Substitutions in a minibinder against a RES domain-containing protein

The starting design was a 74-residue helical minibinder set against a RES domain-containing protein from Pseudomonadota. All structures and changes in binding were computed, not measured.

Target sequence: MAYRIADARHALMDGYGALMFGGRWNSPGFEVIYASLSYSCAMLEVLAHIGRQGIIPKNHRYIKISIPQSLKIESFAKQNKHWNSPDTIASRAYGDKWIKEERTVALIVPSVVATEDKDIVINPKHPDYRKIKASPPQDIIWNERLFT

Starting design: MEEEIVERLRKLLGKNSKPTEEELRKMAKVFAKDPNGLEYFLEFLNESEKVDIEKLTYEKAKELIKLFYGAGQF

Structure prediction before any mutation:
């Protein structure tokens, strides 16, 4: 089960932000969907982004993403110590190749905000994407102390 | 639709930054996939009490778009 958080005025199973601006594991021009393998890690990823601004994300919701256990999913090994570089050069090079080669529908990667936790990158162009299911958006309860 | 969004972004972001036409087109494509895309983003900005739309720059808008769509925080 993976968890994805964004403003729910748009469908959350989309990769347009990653397509246009890139992410840690993809260059611009590649459409992928980012999620976390734990709900708490998904919340931390959002908080790390907004924490500098003190913003309460009033319309952010989460979805649960189900990936069948029968699917083979590649995991990134931390052997390349540059994967967590702020410039994202090494992580993008890896992710772009994984996307182009259509190796697996998803890639499990380490989280830079919670290094013992994992994120997951989903390739919607992979043939197995049709086997992935997502829940409707569900409410997030934010503890107000996270924003003071 | 895309051209209209580019024009609106130029007016919105041109007061406090100088984005290129290429940068504006890239940003506009994000919103063009949905008939209400830009309007929903503007609603999000108004809900974020610490964002001053009159002082919005291209770089700040890009970060807020990433937050809105759940991209780039990873």
């Amino acid at each position: 089960m993976a968890y994805r958080i964004a403003d729910a005025r748009h469908a959350l199973m989309d990769g347009y932000g990653a397509l246009m601006f890139g992410g840690r594991w993809n260059s611009p021009g590649f459409e992928v969907i980012y999620a976390s393998l734990s709900y708490s890690c998904a919340m931390l990823e959002v908080l790390a982004h907004i924490g500098r601004q003190g913003i309460i994300p009033k319309n952010h919701r989460y979805i649960k993403i189900s990936i069948p256990q029968s699917l083979k999913i590649e995991s990134f090994a931390k052997q390349n110590k540059h994967w967590n570089s702020p410039d994202t050069i090494a992580s993008r090079a890896y992710g772009d190749k994984w996307i182009k080669e259509e190796r697996t529908v998803a890639l499990i990667v380490p989280s830079v905000v919670a290094t013992e936790d994992k994120d997951i990158v989903i390739n919607p162009k992979h043939p197995d994407y049709r086997k992935i299911k997502a829940s409707p958006p569900q409410d997030i309860i934010w503890n107000e102390r996270l924003f003071t | 639709m895309e051209e209209e969004i580019v024009e609106r972004l130029r007016k919105l972001l041109g007061k406090n930054s100088k984005p290129t036409e290429e940068e504006l087109r890239k940003m506009a494509k994000v919103f063009a996939k949905d008939p209400n895309g830009l309007e929903y983003f503007l609603e999000f900005l108004n809900e974020s009490e610490k964002v001053d739309i009159e002082k919005l720059t291209y770089e700040k808008a890009k970060e807020l778009i990433k937050l809105f769509y759940g991209a780039g925080q990873f």

Binder helix 2 lay against target Y16, M20 and F21. Helix 3 offered E43 and E47 as salt-bridge partners for target R9, while helix 4 touched target F21, H49 and H10 and formed backbone hydrogen bonds with the strand carrying target R4 and D7. The binder's C-terminal loop ended in F74, which rested among target Y34, A35, E45 and D119. This design served as the first lead.

Introducing E47R/K66E gave looser predicted binding. In helix 3, binder E47 had paired with target R9 and hydrogen-bonded to target N59, while binder K66 in helix 4 had leaned on target F21. The variant could not be placed reliably. An arginine facing R9 may have been repelled, but the two charge reversals were not separated.

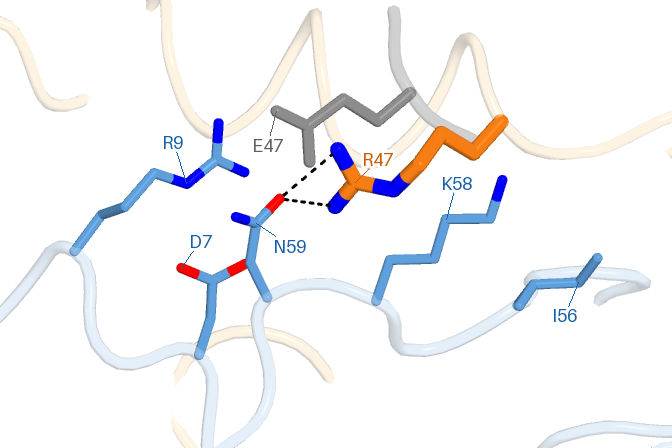
Binder E47R, with the old side chain in gray, the new one in orange, and target D7, R9, I56, K58 and N59 in blue. Throughout, dashed lines are the polar contacts of just the one model drawn; only those that persist from model to model count as bonds in the text.

The sequence containing K33F/Y40L was predicted to bind about as tightly as the current lead. In helix 2, phenylalanine kept the lysine's contact with target Y16. In helix 3, leucine still met target R9 but lacked the tyrosine's contact with target H10. The new aromatic pairing and the lost contact together made no evident difference.

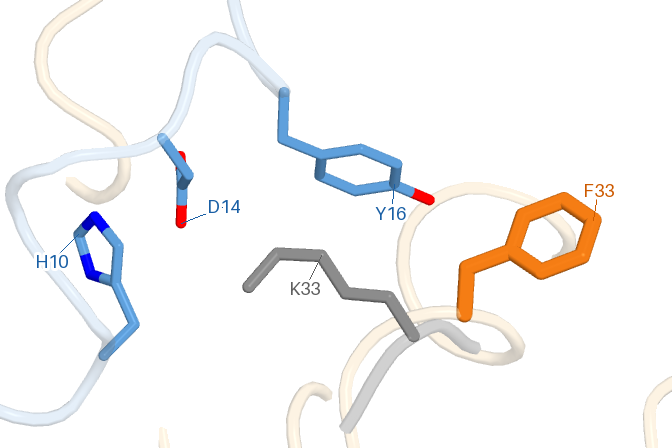
Binder K33F beside target H10, D14 and Y16.

L64Y against the current lead was a predicted tie. The helix 4 leucine had only grazed target I55, whereas the longer tyrosine lay against target Q53 and I55 and hydrogen-bonded to the Q53 backbone. Binder S48 also gained a bond to the backbone of target G54. These added contacts brought no apparent benefit.

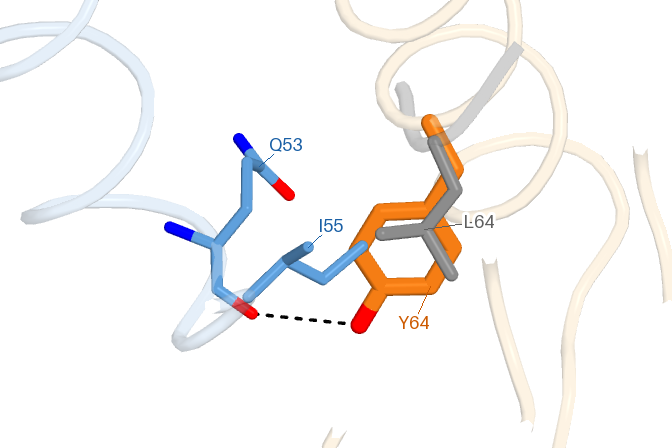
Binder L64Y with target Q53 and I55.

After Q73E, the modelled binder held the target about as tightly as before. This C-terminal loop residue stayed against target E45, now acid beside acid, and left target H49. Binder F74 lost its packing with target Y34, A35 and E45, while binder E47 reached target K58. The contacts did not explain why these losses cost so little.

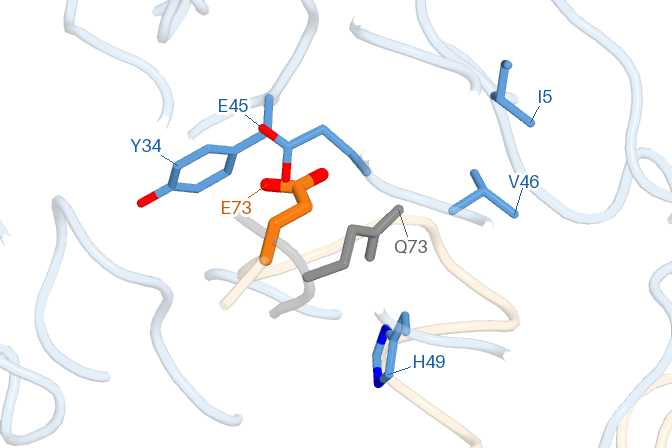
Binder Q73E among target I5, Y34, E45, V46 and H49.

With K33R/L64Y included, predicted binding tracked the current lead closely. The arginine kept its position's contact with target Y16 and added a hydrogen bond to it, while binder K29 left target M20. This time binder Y64 found no lasting partner, suggesting that its earlier contacts were easily given up.

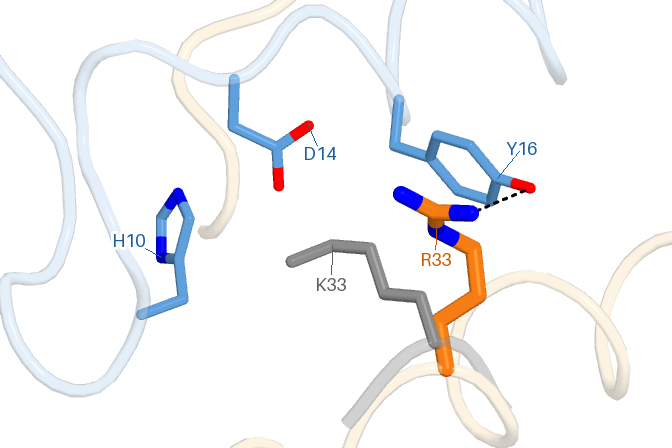
Binder K33R near target H10, D14 and Y16.

Introducing K29M/V30I left computed binding steady. In helix 2, methionine gave up the lysine's contact with target M20, while isoleucine kept the valine's contacts with target M20 and F21 and extended to target Y16. Both new residues bonded to Y16 through their backbones. More hydrophobic side chains here seemed to redistribute contact without improving it.

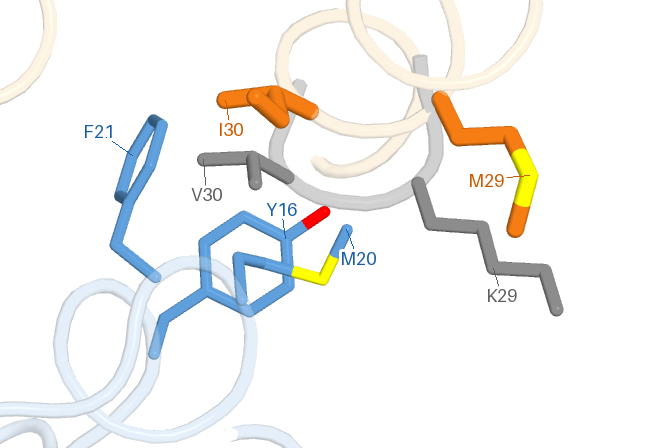
Binder V30I and K29M with target Y16, M20 and F21.

The sequence containing F68W bound with essentially unchanged predicted tightness. In helix 4, tryptophan still lay against target D7 and H10 and hydrogen-bonded to both, but the backbone-to-backbone bond with D7 was gone. Gains elsewhere, including binder F44 against target I50, may have offset losses such as the bonds from binder E63 to target H49.

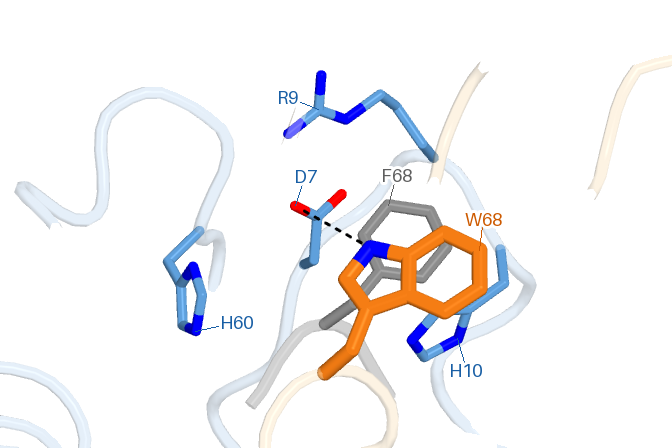
Binder F68W beside target D7, R9, H10 and H60.

F68E against the current lead was also a tie in predicted binding. Glutamate preserved the backbone bond to target D7 and the packing with target D7 and H10. It added a hydrogen bond to H10 but brought a like charge near D7. An aromatic ring therefore appeared dispensable at binder position 68.

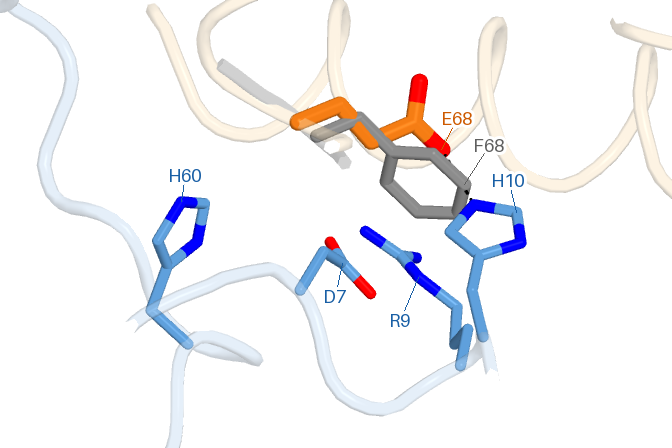
Binder F68E beside target D7, R9, H10 and H60.

After E47W, the binder was predicted to hold the target more loosely than the current lead did. Tryptophan removed the carboxylate that had paired with target R9, and no dependable bound arrangement emerged. This single substitution suggested that glutamate suited the site despite nearby target D7, although lost charge could not be distinguished from added bulk as the cause.

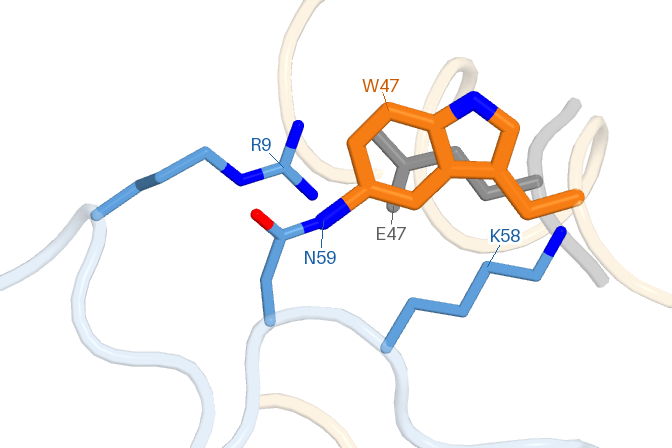
Binder E47W with target R9, K58 and N59.

With K50E included, the binder was expected to match the current lead. In the loop after helix 3, lysine had only brushed target Q53 and G54, and glutamate settled against G54. Neither formed a salt bridge, which may be why reversing the charge mattered little.

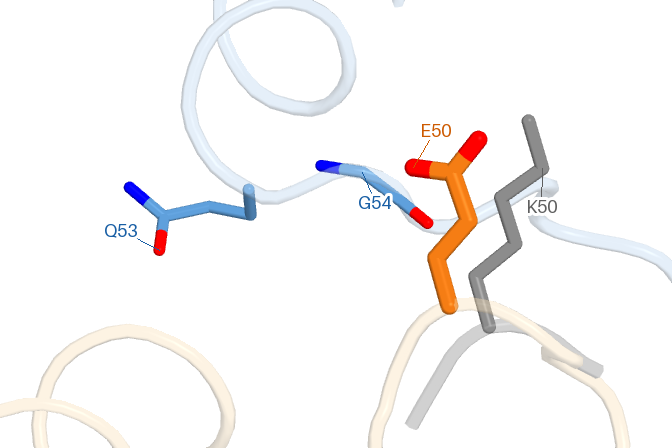
Binder K50E next to target Q53 and G54.

Introducing E47W/F74V loosened predicted binding. The variant again lacked the glutamate facing target R9, and a small valine replaced the terminal ring that had lain among target Y34, A35, E45 and D119. Its position on the target was uncertain. Since E47W was unfavorable alone, the effect of F74V remained unresolved.

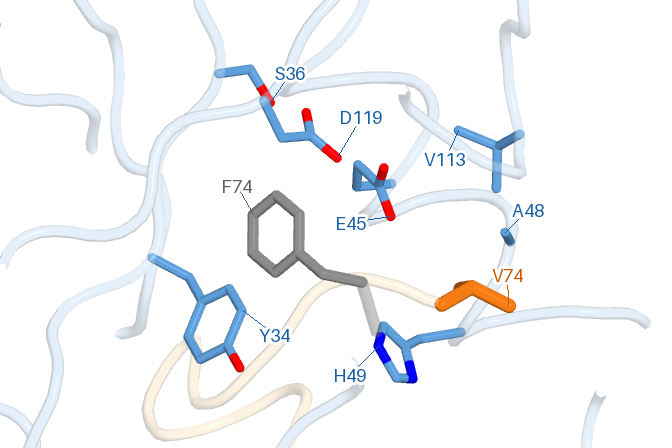
Binder F74V among target Y34, S36, E45, A48, H49, V113 and D119.

The sequence containing K62A showed about the same computed affinity as the current lead. Alanine in helix 4 still touched target F21, and binder M27 joined it there, while binder L64 reached target Q53. The lysine's length and charge seemed unnecessary against this aromatic ring.

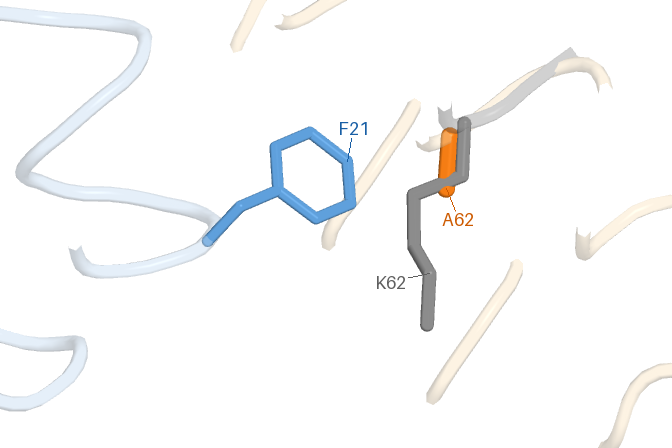
Binder K62A with target F21.

Between K29Q/Y69F and the current lead, predicted binding was even. Glutamine in helix 2 traded contact with target M20 for a backbone bond to target Y16, as methionine had. Phenylalanine in helix 4 kept both the backbone bond to target R4 and the contact with target H10, neither of which required the tyrosine hydroxyl.

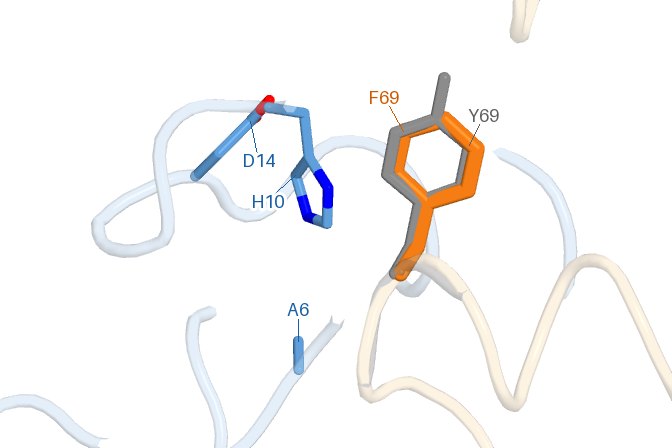
Binder Y69F near target A6, H10 and D14.

After V30W/Q73Y, the binder's predicted hold was about that of the current lead. Tryptophan remained against target M20 and F21 and gained a backbone bond to target Y16. Tyrosine kept target H49, exchanged target E45 for V46 and hydrogen-bonded to target H60. Losses elsewhere, including binder K62 against target F21, may have balanced what the larger rings added.

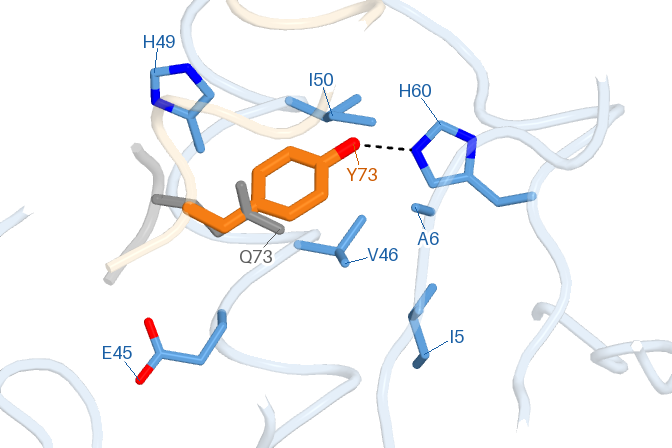
Binder Q73Y among target I5, A6, E45, V46, H49, I50 and H60.

With A71S/F74L included, modelled binding stayed close to that of the current lead, still the starting design. In the C-terminal loop, serine kept the alanine's contact with target G17 and added target A18. Leucine left the phenylalanine's packing partners for target A48 and V113, retaining the backbone bond to target R24 and adding one to target E45. The terminus apparently had an alternative hydrophobic resting place.

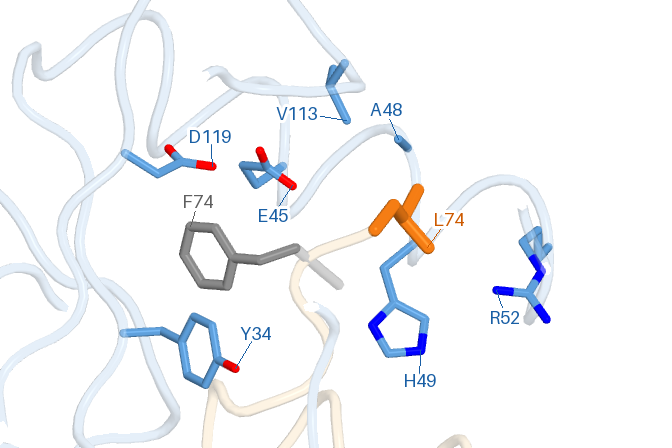
Binder F74L among target Y34, E45, A48, H49, R52, V113 and D119.

Introducing S48D/A71V gave far tighter predicted binding, and this variant became the current lead. In helix 3, aspartate kept the serine's contact with target I55 and added a hydrogen bond to the backbone of target I56. In the C-terminal loop, valine reached beyond target G17 to A18 and Y34. Helix 2 contacts also shifted, with binder M27 meeting target M20 and F21 as binder K29 and V30, respectively, left them. A stronger hydrogen-bond acceptor and fuller packing could each have helped, but neither substitution was tested alone.

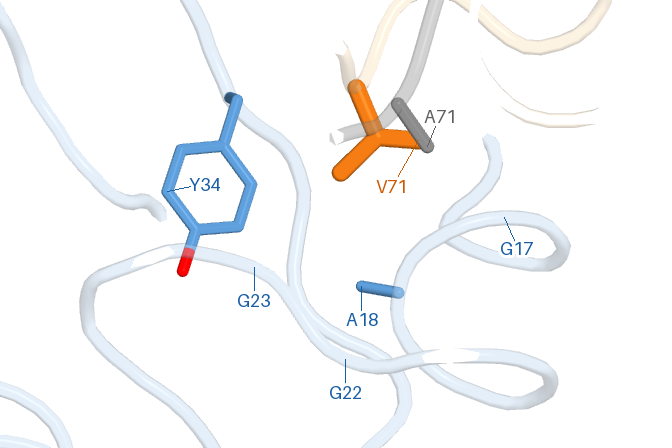
Binder A71V with target G17, A18, G22, G23 and Y34.

The sequence containing V71D, built on that lead, was predicted to bind more tightly still and replaced it, with D48 carried forward. Aspartate gave up the valine's contact with target Y34 but stayed against target G17 and A18, hydrogen-bonded to their backbones and formed a salt bridge with target R4. Backbone amides near the start of a helix, with an arginine alongside, make a natural site for a carboxylate, which probably explained the gain. Binder D48 also acquired a salt bridge to target R9, while coming close to the like charge of target D7.

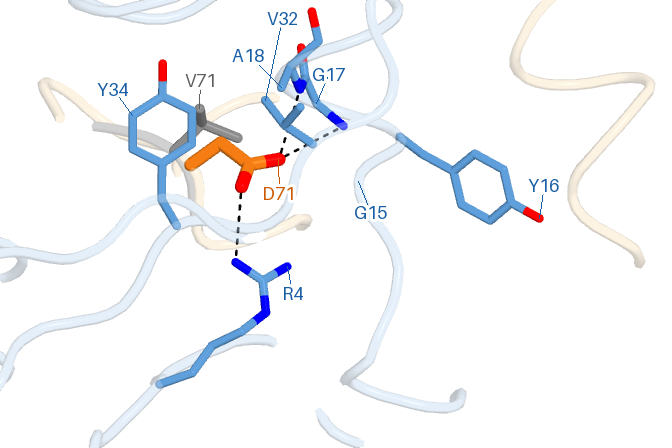
Binder V71D among target R4, G15, Y16, G17, A18, V32 and Y34.

Between D48S/L67E and the current lead, the predicted advantage went to the lead by a wide margin. Binder D48 had paired with target R9 and hydrogen-bonded to target K58 and N59, while binder L67 in helix 4 had nestled among target H49, I50, P57 and H60. No reliable placement was found for the variant. Serine had been tolerated at position 48 in the starting design, so burying a charge at position 67 was a plausible cause, though losing the aspartate's bonds may also have been costly.

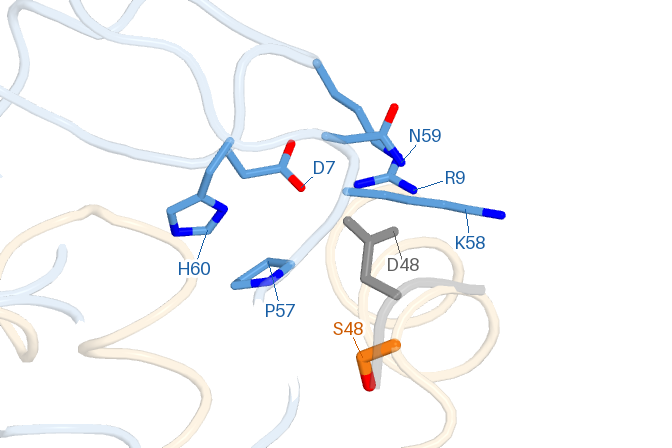
Binder D48S, laid onto the earlier design's pose, with target D7, R9, P57, K58, N59 and H60.

The best design overall was the starting sequence with S48D/A71D. It was predicted to bind far more tightly than the start, and its interface was modelled with confidence.

Final design: MEEEIVERLRKLLGKNSKPTEEELRKMAKVFAKDPNGLEYFLEFLNEDEKVDIEKLTYEKAKELIKLFYGDGQF

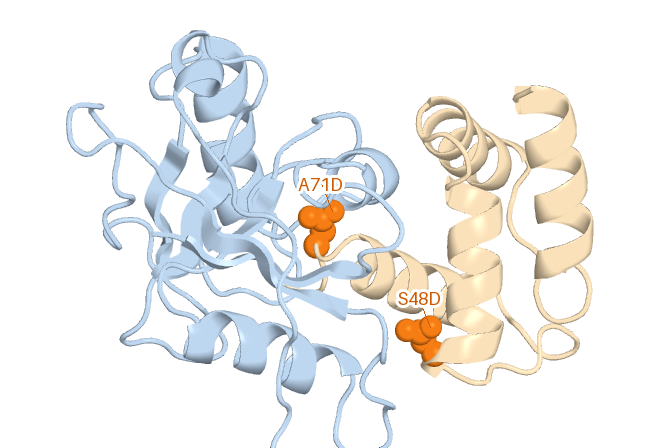
The final complex, with the target in pale blue, the binder in pale orange and the side chains that differ from the start as orange spheres.

The predictions favored acidic binder side chains at two target sites. At position 71, aspartate engaged target R4 and the backbone of target G17 and A18, and it outperformed valine in a direct comparison. Along helix 3, binder E43, E47 and D48 gathered around target R9, with D48 also bonding to the target loop at K58 and N59. The favored design kept a hydrophobic leucine at position 67, backbone hydrogen bonds from positions 68 to 70 to target D7 and R4, and nonpolar contact from binder M27, V30 and I65 across the target's M20 and F21 patch. The terminal position 74 accepted phenylalanine or, alongside A71S, leucine.

The predictions disfavored tryptophan at binder position 47, the charge reversals E47R/K66E and, strongly, D48S/L67E, all of which removed an acid facing target R9. Substitutions at binder positions 29, 30, 33, 40, 50, 62, 64, 68, 69 and 73 made little predicted difference, even when they added larger rings or new contacts. The modelled gains came with small side chains fitted closely to the target's backbone and, in the best design, to its arginines.